# Designing a Minibinder for an Antitoxin VbhA Domain-Containing Protein

The target is an antitoxin VbhA domain-containing protein from Antrihabitans, and the binder is an 80-residue minibinder. Every structure and every binding outcome here is computed; no measured affinity stands behind any of them.

Target sequence: MTIPTLTELARQRAHVRRERSRRRAEAMLRHPASGLHTSHAPALEADESRLQQQLLDGEIAPAVYQAEMRRLAMLAKQPVL

Starting binder sequence: MSAKKRFAKRLIPIIDKSIEAAGYSPEESLEKKSELNVKVVKLVQKKDKELSEEEKEELVEKVKEADPDEAEDILDEYLS

The predicted pose of the binder on its target:
Amino acid sequence: MTIPTLTELARQRAHVRRERSRRRAEAMLRHPASGLHTSHAPALEADESRLQQQLLDGEIAPAVYQAEMRRLAMLAKQPVL
Amino acid sequence: MSAKKRFAKRLIPIIDKSIEAAGYSPEESLEKKSELNVKVVKLVQKKDKELSEEEKEELVEKVKEADPDEAEDILDEYLS
């Protein structure tokens, strides 16, 4: 396994960024609301913001923050009906 | 707000915007944010006294120009 140099990483990332820009434009045409914001449900967004503030304030440990964010990620993967 | 929180509050929105622009799925976005935000807080807590203000500004500028994968590599380098 070879670790890329910074120069190689920069070149790869320039290519990836151009491809991502194209994909984002295509996604906006197919999913206009989703394309402007790669968003999740508003309730999840509020929970994410609260957890971030708690992490920054030192009110929760990093491990607790990660566990809670993982739960939000699982909810975002599985839509609630 | 302490100086440590101010430094973290500069980095976290930059990283969040980079993740939002990257086109990840909602699940991947939240996982990426979780990993990177924790690394930022750990970096601030562990290295705040070891980094000069100039070095902190340099880190912010590097992260500003980075996509999420680059930002992770940058943070890992400082944490190592």
């Amino acid at each position: 396994m070879t670790i890329p140099t910074l120069t190689e990483l920069a070149r790869q990332r320039a290519h990836v960024r151009r491809e991502r820009s194209r994909r984002r434009a295509e996604a906006m045409l197919r999913h206009p609301a989703s394309g402007l914001h790669t968003s999740h449900a508003p309730a999840l967004e509020a929970d994410e913001s609260r957890l971030q503030q708690q992490l920054l304030d030192g009110e929760i440990a990093p491990a607790v923050y990660q566990a809670e964010m993982r739960r939000l990620a699982m909810l975002a993967k599985q839509p609630v009906l | 707000m302490s100086a440590k929180k101010r430094f973290a509050k500069r980095l976290i929105p930059i990283i969040d915007k980079s993740i939002e622009a990257a086109g990840y799925s909602p699940e991947e976005s939240l996982e990426k944010k979780s990993e990177l935000n924790v690394k930022v807080v750990k970096l601030v807590q562990k290295k705040d006294k070891e980094l000069s203000e100039e070095e902190k500004e340099e880190l912010v500028e590097k992260v500003k120009e980075a996509d999420p994968d680059e930002a992770e590599d940058i943070l890992d380098e400082y944490l190592s």

## The site

The target offers a helical surface. Leu55, Leu56, Met69, Leu72, Ala73 and Ala76 give it greasy patches, while Glu48, Asp57, Arg70 and Lys77 add charge, and Gln52, Tyr65 and Gln66 add polar groups. In the starting model, binder helices 1 and 2 cover most of this surface. Acidic residues on binder helix 4 pair with target Arg13, Arg17 and Arg20.

## Met1 to Ser, Asp16 to Asn, Ser34 to Ala

**Problem:** What follows from changing Met1 in the binder's leading loop to Ser, Asp16 on helix 1 to Asn, and Ser34 on helix 2 to Ala?

**Solution:** The variant scores above the starting design, and all three changes are carried forward. Asn16 keeps the hydrogen bond to target Gln52. Ala34 still packs on target Met69 and also reaches Gln66. Residue 1 has no steady contact before or after. Losing a polar hydroxyl beside Met69 may help, but the three changes are not separated.

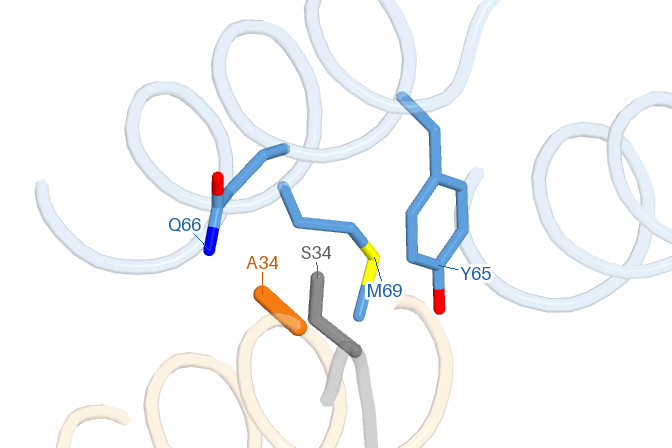
Ser34 to Ala, with the old side chain in gray, the new one in orange and target Tyr65, Gln66 and Met69 in blue. Throughout, dashed lines are the polar contacts of just the one model drawn; only those that persist from model to model count as bonds in the text.

## Gly23 to Val, Ala34 to Glu, Glu65 to Tyr

**Problem:** How does the design respond when loop residue Gly23 becomes Val, Ala34 on helix 2 becomes Glu, and Glu65 on helix 3 becomes Tyr?

**Solution:** It scores below the best design so far, so none of the changes is kept. Yet Glu34 gains a hydrogen bond to target Gln66 and a salt bridge with Arg70, and Val23 packs on target Met28 and Gly35. At position 65, a backbone hydrogen bond to target Arg20 disappears. The pose shifts too, and the contacts alone do not explain the drop.

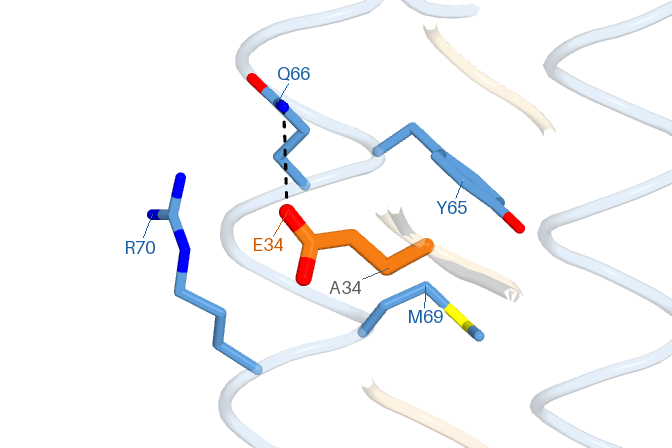
Ala34 to Glu, with target Tyr65, Gln66, Met69 and Arg70, the old binder laid onto the new pose.

## Glu31 to Leu, Val38 to Ala

**Problem:** Two helix 2 residues change, Glu31 to Leu and Val38 to Ala. What happens to predicted affinity?

**Solution:** Predicted affinity rises, and both changes join the best design so far. Leu31 packs on target Ala73, as Glu31 did, and adds Arg70. Ala38 keeps Pro62 and Gln66 but gives up Tyr65. A plausible reason is that leucine suits the greasy Ala73 better than a charged side chain does, though the pair is untested separately.

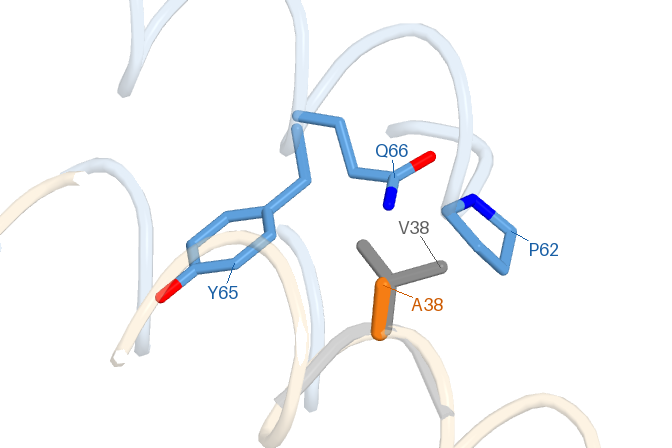
Val38 to Ala, with target Pro62, Tyr65 and Gln66, the old binder laid onto the new pose.

## Pro26 to Leu, Glu27 to Leu, Glu28 to Asp

**Problem:** What if three neighbors at the start of helix 2 change together: Pro26 to Leu, Glu27 to Leu and Glu28 to Asp?

**Solution:** The trio is expected to reduce affinity, and the best design so far stands. Leu26 packs more fully on target Ala76 than Pro26 did. Leu27, however, keeps Ala73 but loses Lys77. Removing a negative charge near that lysine is a likely cost, though the other two changes may contribute.

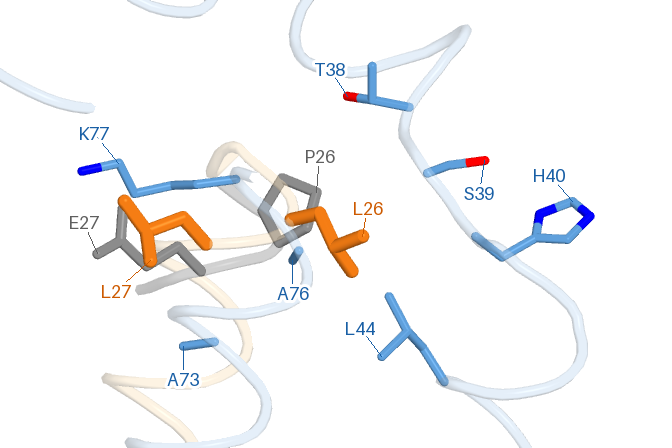
Pro26 to Leu and Glu27 to Leu, with target Thr38, Ser39, His40, Leu44, Ala73, Ala76 and Lys77.

## Pro26 to Leu, Lys64 to Ser

**Problem:** Does it matter if Pro26 on helix 2 becomes Leu while Lys64 on helix 3 becomes Ser?

**Solution:** Predicted affinity is essentially unchanged, and the pair is not adopted. Leu26 again packs on target Ala76, where proline makes only slight contact. Residue 64 has no steady target contact either way. The extra packing brings no visible gain in this pairing.

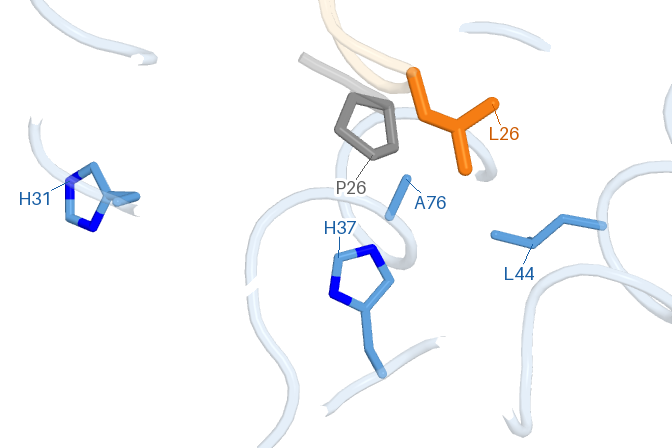
Pro26 to Leu, with target His31, His37, Leu44 and Ala76.

## Lys5 to Arg, Ala34 to Ser

**Problem:** Can Lys5 on helix 1 become Arg, and Ala34 on helix 2 become Ser, without consequence?

**Solution:** The variant scores level with the best design so far, which stays as it is. Arg5 only grazes target Leu56 and Asp57, and Ser34 still packs on Met69. Elsewhere, binder Glu35 loses its salt bridge with target Arg70. Arginine preserves the positive charge near Asp57, which may be why little changes.

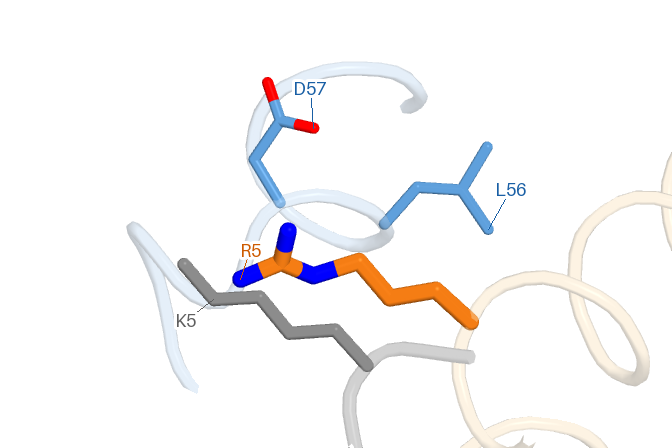
Lys5 to Arg, with target Leu56 and Asp57.

## Tyr24 to Asp, Glu28 to Asp, Ala38 to Tyr

**Problem:** What do Tyr24 to Asp in the loop, and Glu28 to Asp and Ala38 to Tyr on helix 2, do together?

**Solution:** Predicted affinity falls, and all three are dropped. Residues 24 and 28 lack steady target contacts throughout. Tyr38 holds on to Pro62 and Gln66 and adds target Ala63, so contact is gained rather than lost. The pose also shifts; tyrosine's bulk may fit poorly here, but that remains an inference.

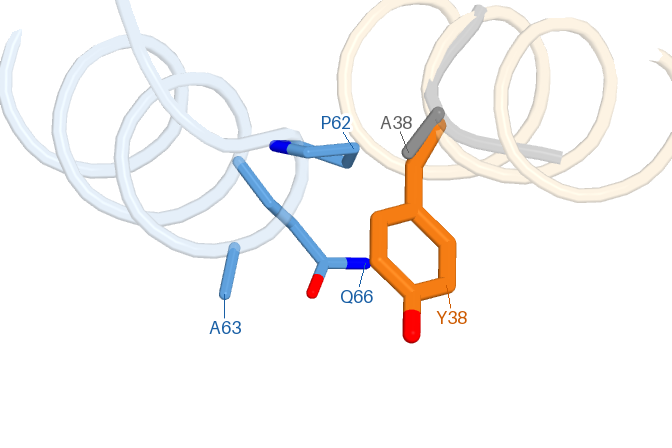
Ala38 to Tyr, with target Pro62, Ala63 and Gln66, the old binder laid onto the new pose.

## Pro13 to Thr, Pro26 to Leu, Glu50 to Lys

**Problem:** Now Pro13 on helix 1 becomes Thr, and on helix 2 Pro26 becomes Leu and Glu50 becomes Lys. Where does the variant land?

**Solution:** It scores above the best design so far and replaces it, carrying all three changes forward. Leu26 packs on target Ala76, while residues 13 and 50 have no steady target contact before or after. Since Pro26 to Leu makes the same contact without benefit alongside Lys64 to Ser, that contact does not account for the gain.

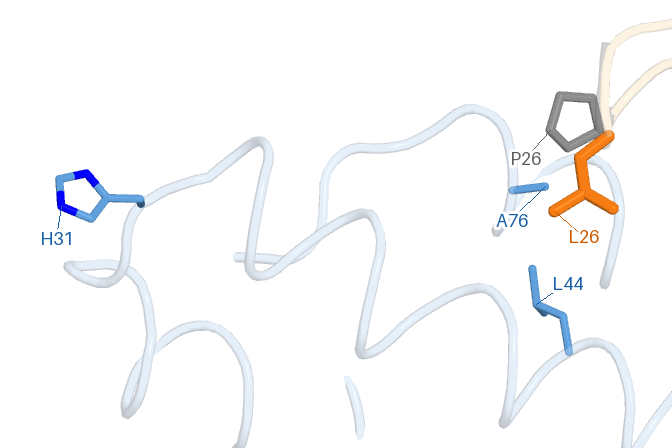
Pro26 to Leu, with target His31, Leu44 and Ala76.

## Asn16 to Ser, Leu31 to Asp, Lys33 to Ile

**Problem:** What is the effect of Asn16 to Ser on helix 1, with Leu31 to Asp and Lys33 to Ile on helix 2?

**Solution:** The set is expected to reduce affinity and is rejected. Ser16 loses the hydrogen bond to target Gln52, and Asp31 merely grazes Arg70 and Ala73. Ile33 keeps Met69 but cannot form the salt bridge Lys33 makes with target Glu48. Lost polar and charge pairing is a reasonable explanation, shared among the changes.

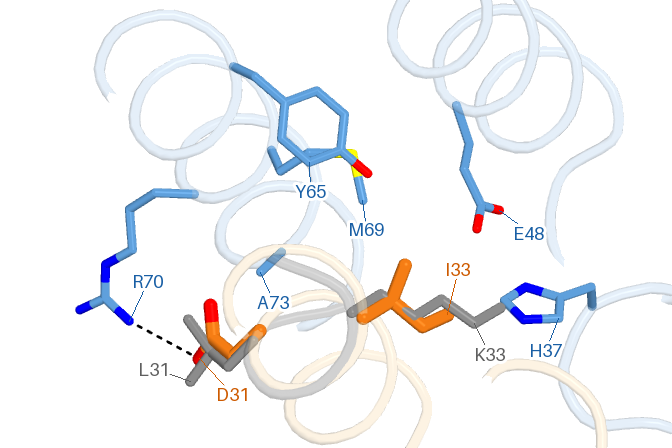
Leu31 to Asp and Lys33 to Ile, with target His37, Glu48, Tyr65, Met69, Arg70 and Ala73, the old binder laid onto the new pose.

## Leu30 to Ile, Ala34 to Pro

**Problem:** How does helix 2 tolerate Leu30 to Ile together with Ala34 to Pro?

**Solution:** Predicted affinity falls sharply, and neither change is kept. Ile30 retains target Ala73 but loses Glu48 and Leu72. Pro34 packs on Met69 and Tyr65, so its own contacts do not look poor. Proline tends to disrupt a helix, which probably matters here, as the pose shifts and neighboring contacts vanish.

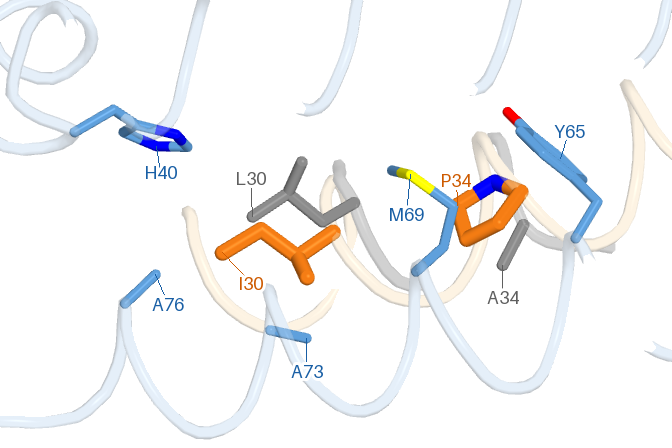
Leu30 to Ile and Ala34 to Pro, with target His40, Tyr65, Met69, Ala73 and Ala76, the old binder laid onto the new pose.

## Leu43 to Val, Val44 to Ala, Val63 to Ile

**Problem:** What of Leu43 to Val and Val44 to Ala on helix 2, with Val63 to Ile on helix 3?

**Solution:** The variant scores about even with the best design so far, which remains in place. None of the three positions has a steady target contact before or after. That fits the flat result, although the pose shifts somewhat.

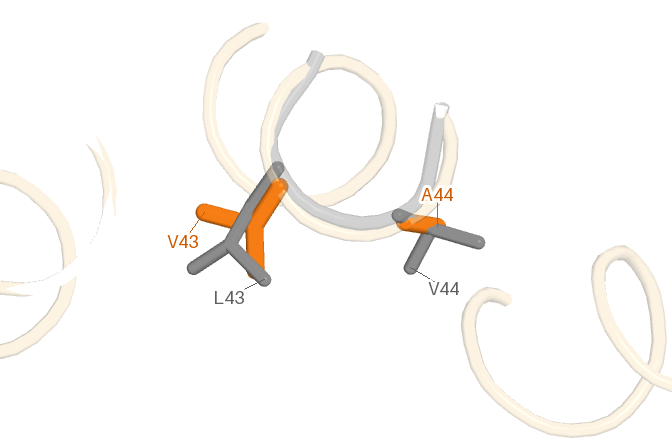
Leu43 to Val and Val44 to Ala, with no target residue close enough to be drawn, the old binder laid onto the new pose.

## Lys9 to Trp, Glu27 to Val, Asn37 to Gln

**Problem:** What comes of Lys9 to Trp on helix 1, plus Glu27 to Val and Asn37 to Gln on helix 2?

**Solution:** The variant scores far below the best design so far, and the changes are discarded. Trp9 still packs on target Leu56. Gln37 keeps its hydrogen bond to Tyr65 and adds one to Gln52. Val27 still touches Lys77 but no longer offers it a negative charge, a possible part of the cost. The contacts do not explain so large a drop.

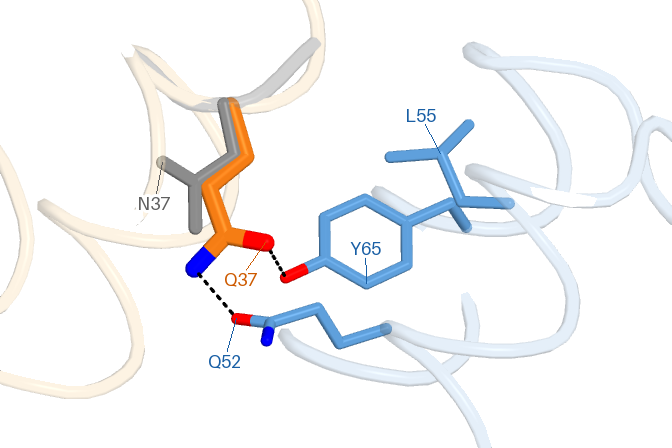
Asn37 to Gln, with target Gln52, Leu55 and Tyr65, the old binder laid onto the new pose.

## Leu26 to Glu, Ala34 to Ser, Glu35 to Asp

**Problem:** Three helix 2 residues change: Leu26 to Glu, Ala34 to Ser and Glu35 to Asp. Does the prediction move?

**Solution:** Hardly; predicted affinity holds steady, and the best design so far is retained. Glu26 replaces packing on target Ala76 with faint contacts. Asp35, with its shorter side chain, loses the hydrogen bond to Gln66 and the salt bridge with Arg70. Ser34 still packs on Met69. Why these losses cost nothing overall is unclear.

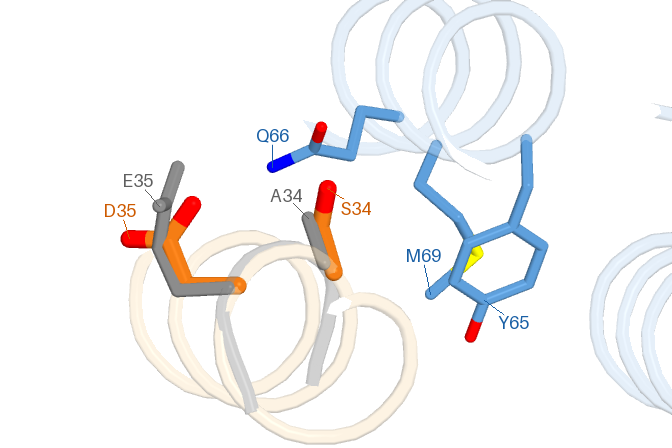
Ala34 to Ser and Glu35 to Asp, with target Tyr65, Gln66 and Met69, the old binder laid onto the new pose.

## Lys5 to Arg, Glu35 to Gln, Lys42 to Met

**Problem:** What if Lys5 on helix 1 becomes Arg, while Glu35 and Lys42 on helix 2 become Gln and Met?

**Solution:** The variant performs on a par with the best design so far, so nothing is carried forward. Arg5 keeps both the packing on target Leu56 and the salt bridge with Asp57, as its matching charge allows. Met42 still packs on Pro62. Gln35 loses the hydrogen bond to Gln66 and the salt bridge with Arg70, again without visible cost.

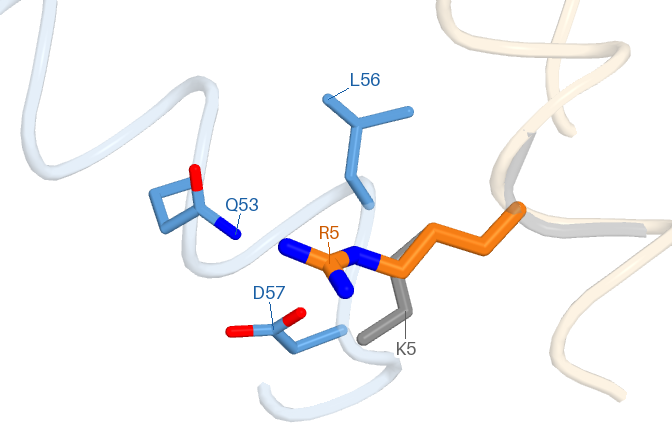
Lys5 to Arg, with target Gln53, Leu56 and Asp57, the old binder laid onto the new pose.

## Glu35 to Thr, Asn37 to Glu, Ala38 to Val

**Problem:** How does helix 2 fare with Glu35 to Thr, Asn37 to Glu and Ala38 to Val?

**Solution:** Predicted affinity falls, and the set is not kept. Thr35 loses its polar and charged partners. Val38 regains target Tyr65. Glu37 hydrogen-bonds to Tyr65 and Gln52 but sits close to target Glu48, and repulsion between the two negative charges is a likely penalty, though not an isolated one.

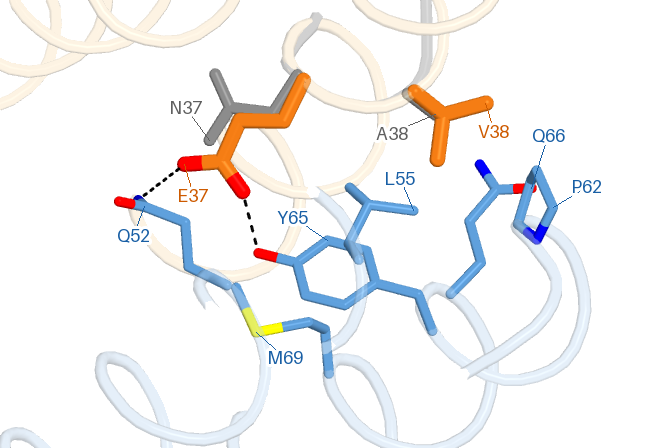
Asn37 to Glu and Ala38 to Val, with target Gln52, Leu55, Pro62, Tyr65, Gln66 and Met69, the old binder laid onto the new pose.

## Ile12 to Met, Val63 to Ile, Lys64 to Ala

**Problem:** What changes when Ile12 on helix 1 becomes Met, and Val63 and Lys64 on helix 3 become Ile and Ala?

**Solution:** Very little: the variant scores alongside the best design so far, which is unaltered. Met12 keeps target Gln52 and Leu56 and adds Leu55. Both side chains are greasy and of similar size, which may explain the even result. Residues 63 and 64 have no steady target contact.

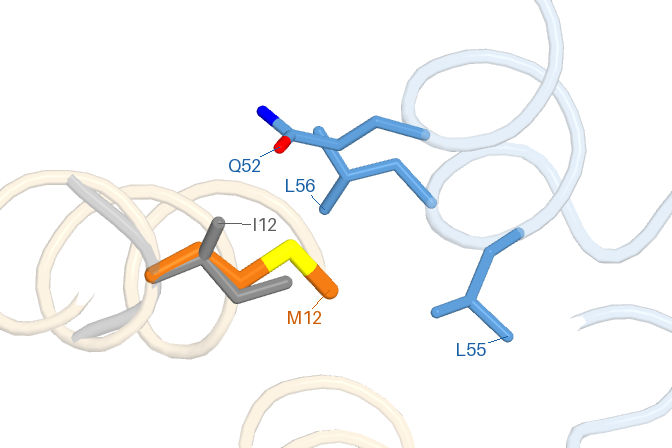
Ile12 to Met, with target Gln52, Leu55 and Leu56, the old binder laid onto the new pose.

## The final design

The overall best is the variant that brings in Thr13, Leu26 and Lys50, on top of Ser1, Asn16, Leu31, Ala34 and Ala38. It scores far above the starting design in prediction.

Final binder sequence: SSAKKRFAKRLITIINKSIEAAGYSLEESLLKKAELNAKVVKLVQKKDKKLSEEEKEELVEKVKEADPDEAEDILDEYLS

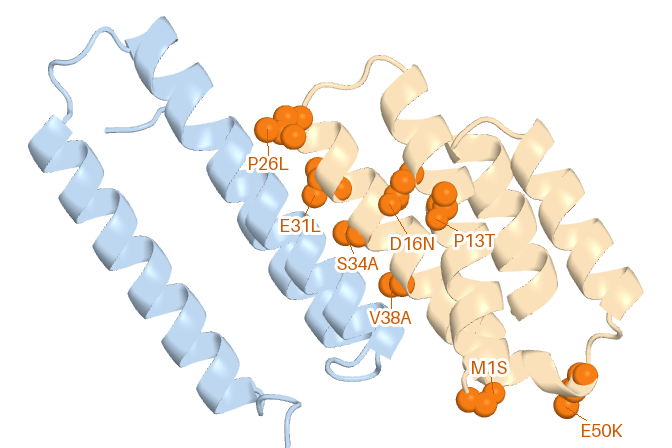
The whole final complex, target in pale blue and binder in pale orange, with side chains that differ from the start as orange spheres.

## What this target wants from a binder

The predictions favor a binder whose helix 2 carries most of the interface, supported by helix 1. On helix 2, leucines at 30 and 31 suit the surface around target Leu72 and Ala73, and a small alanine at 34 suits Met69; serine there also appears tolerable. At 38, alanine is in the best design, while valine and tyrosine appear in weaker variants, always with other changes.

Charge should complement the target: Glu27 near Lys77, Lys33 with Glu48, and lysine or arginine at 5 near Asp57. Position 35 is more forgiving, since losing its salt bridge with Arg70 does not always lower the prediction. Asn16 and Asn37 supply hydrogen bonds to target Gln52 and Tyr65, and position 12 accepts isoleucine or methionine.

The predictions advise against proline within helix 2 at 34, acid at 37 near Glu48, and loss of the charges at 27 and 33. Most of these changes were made in groups, so each is a lead to test singly. More contacts alone do not guarantee a better prediction.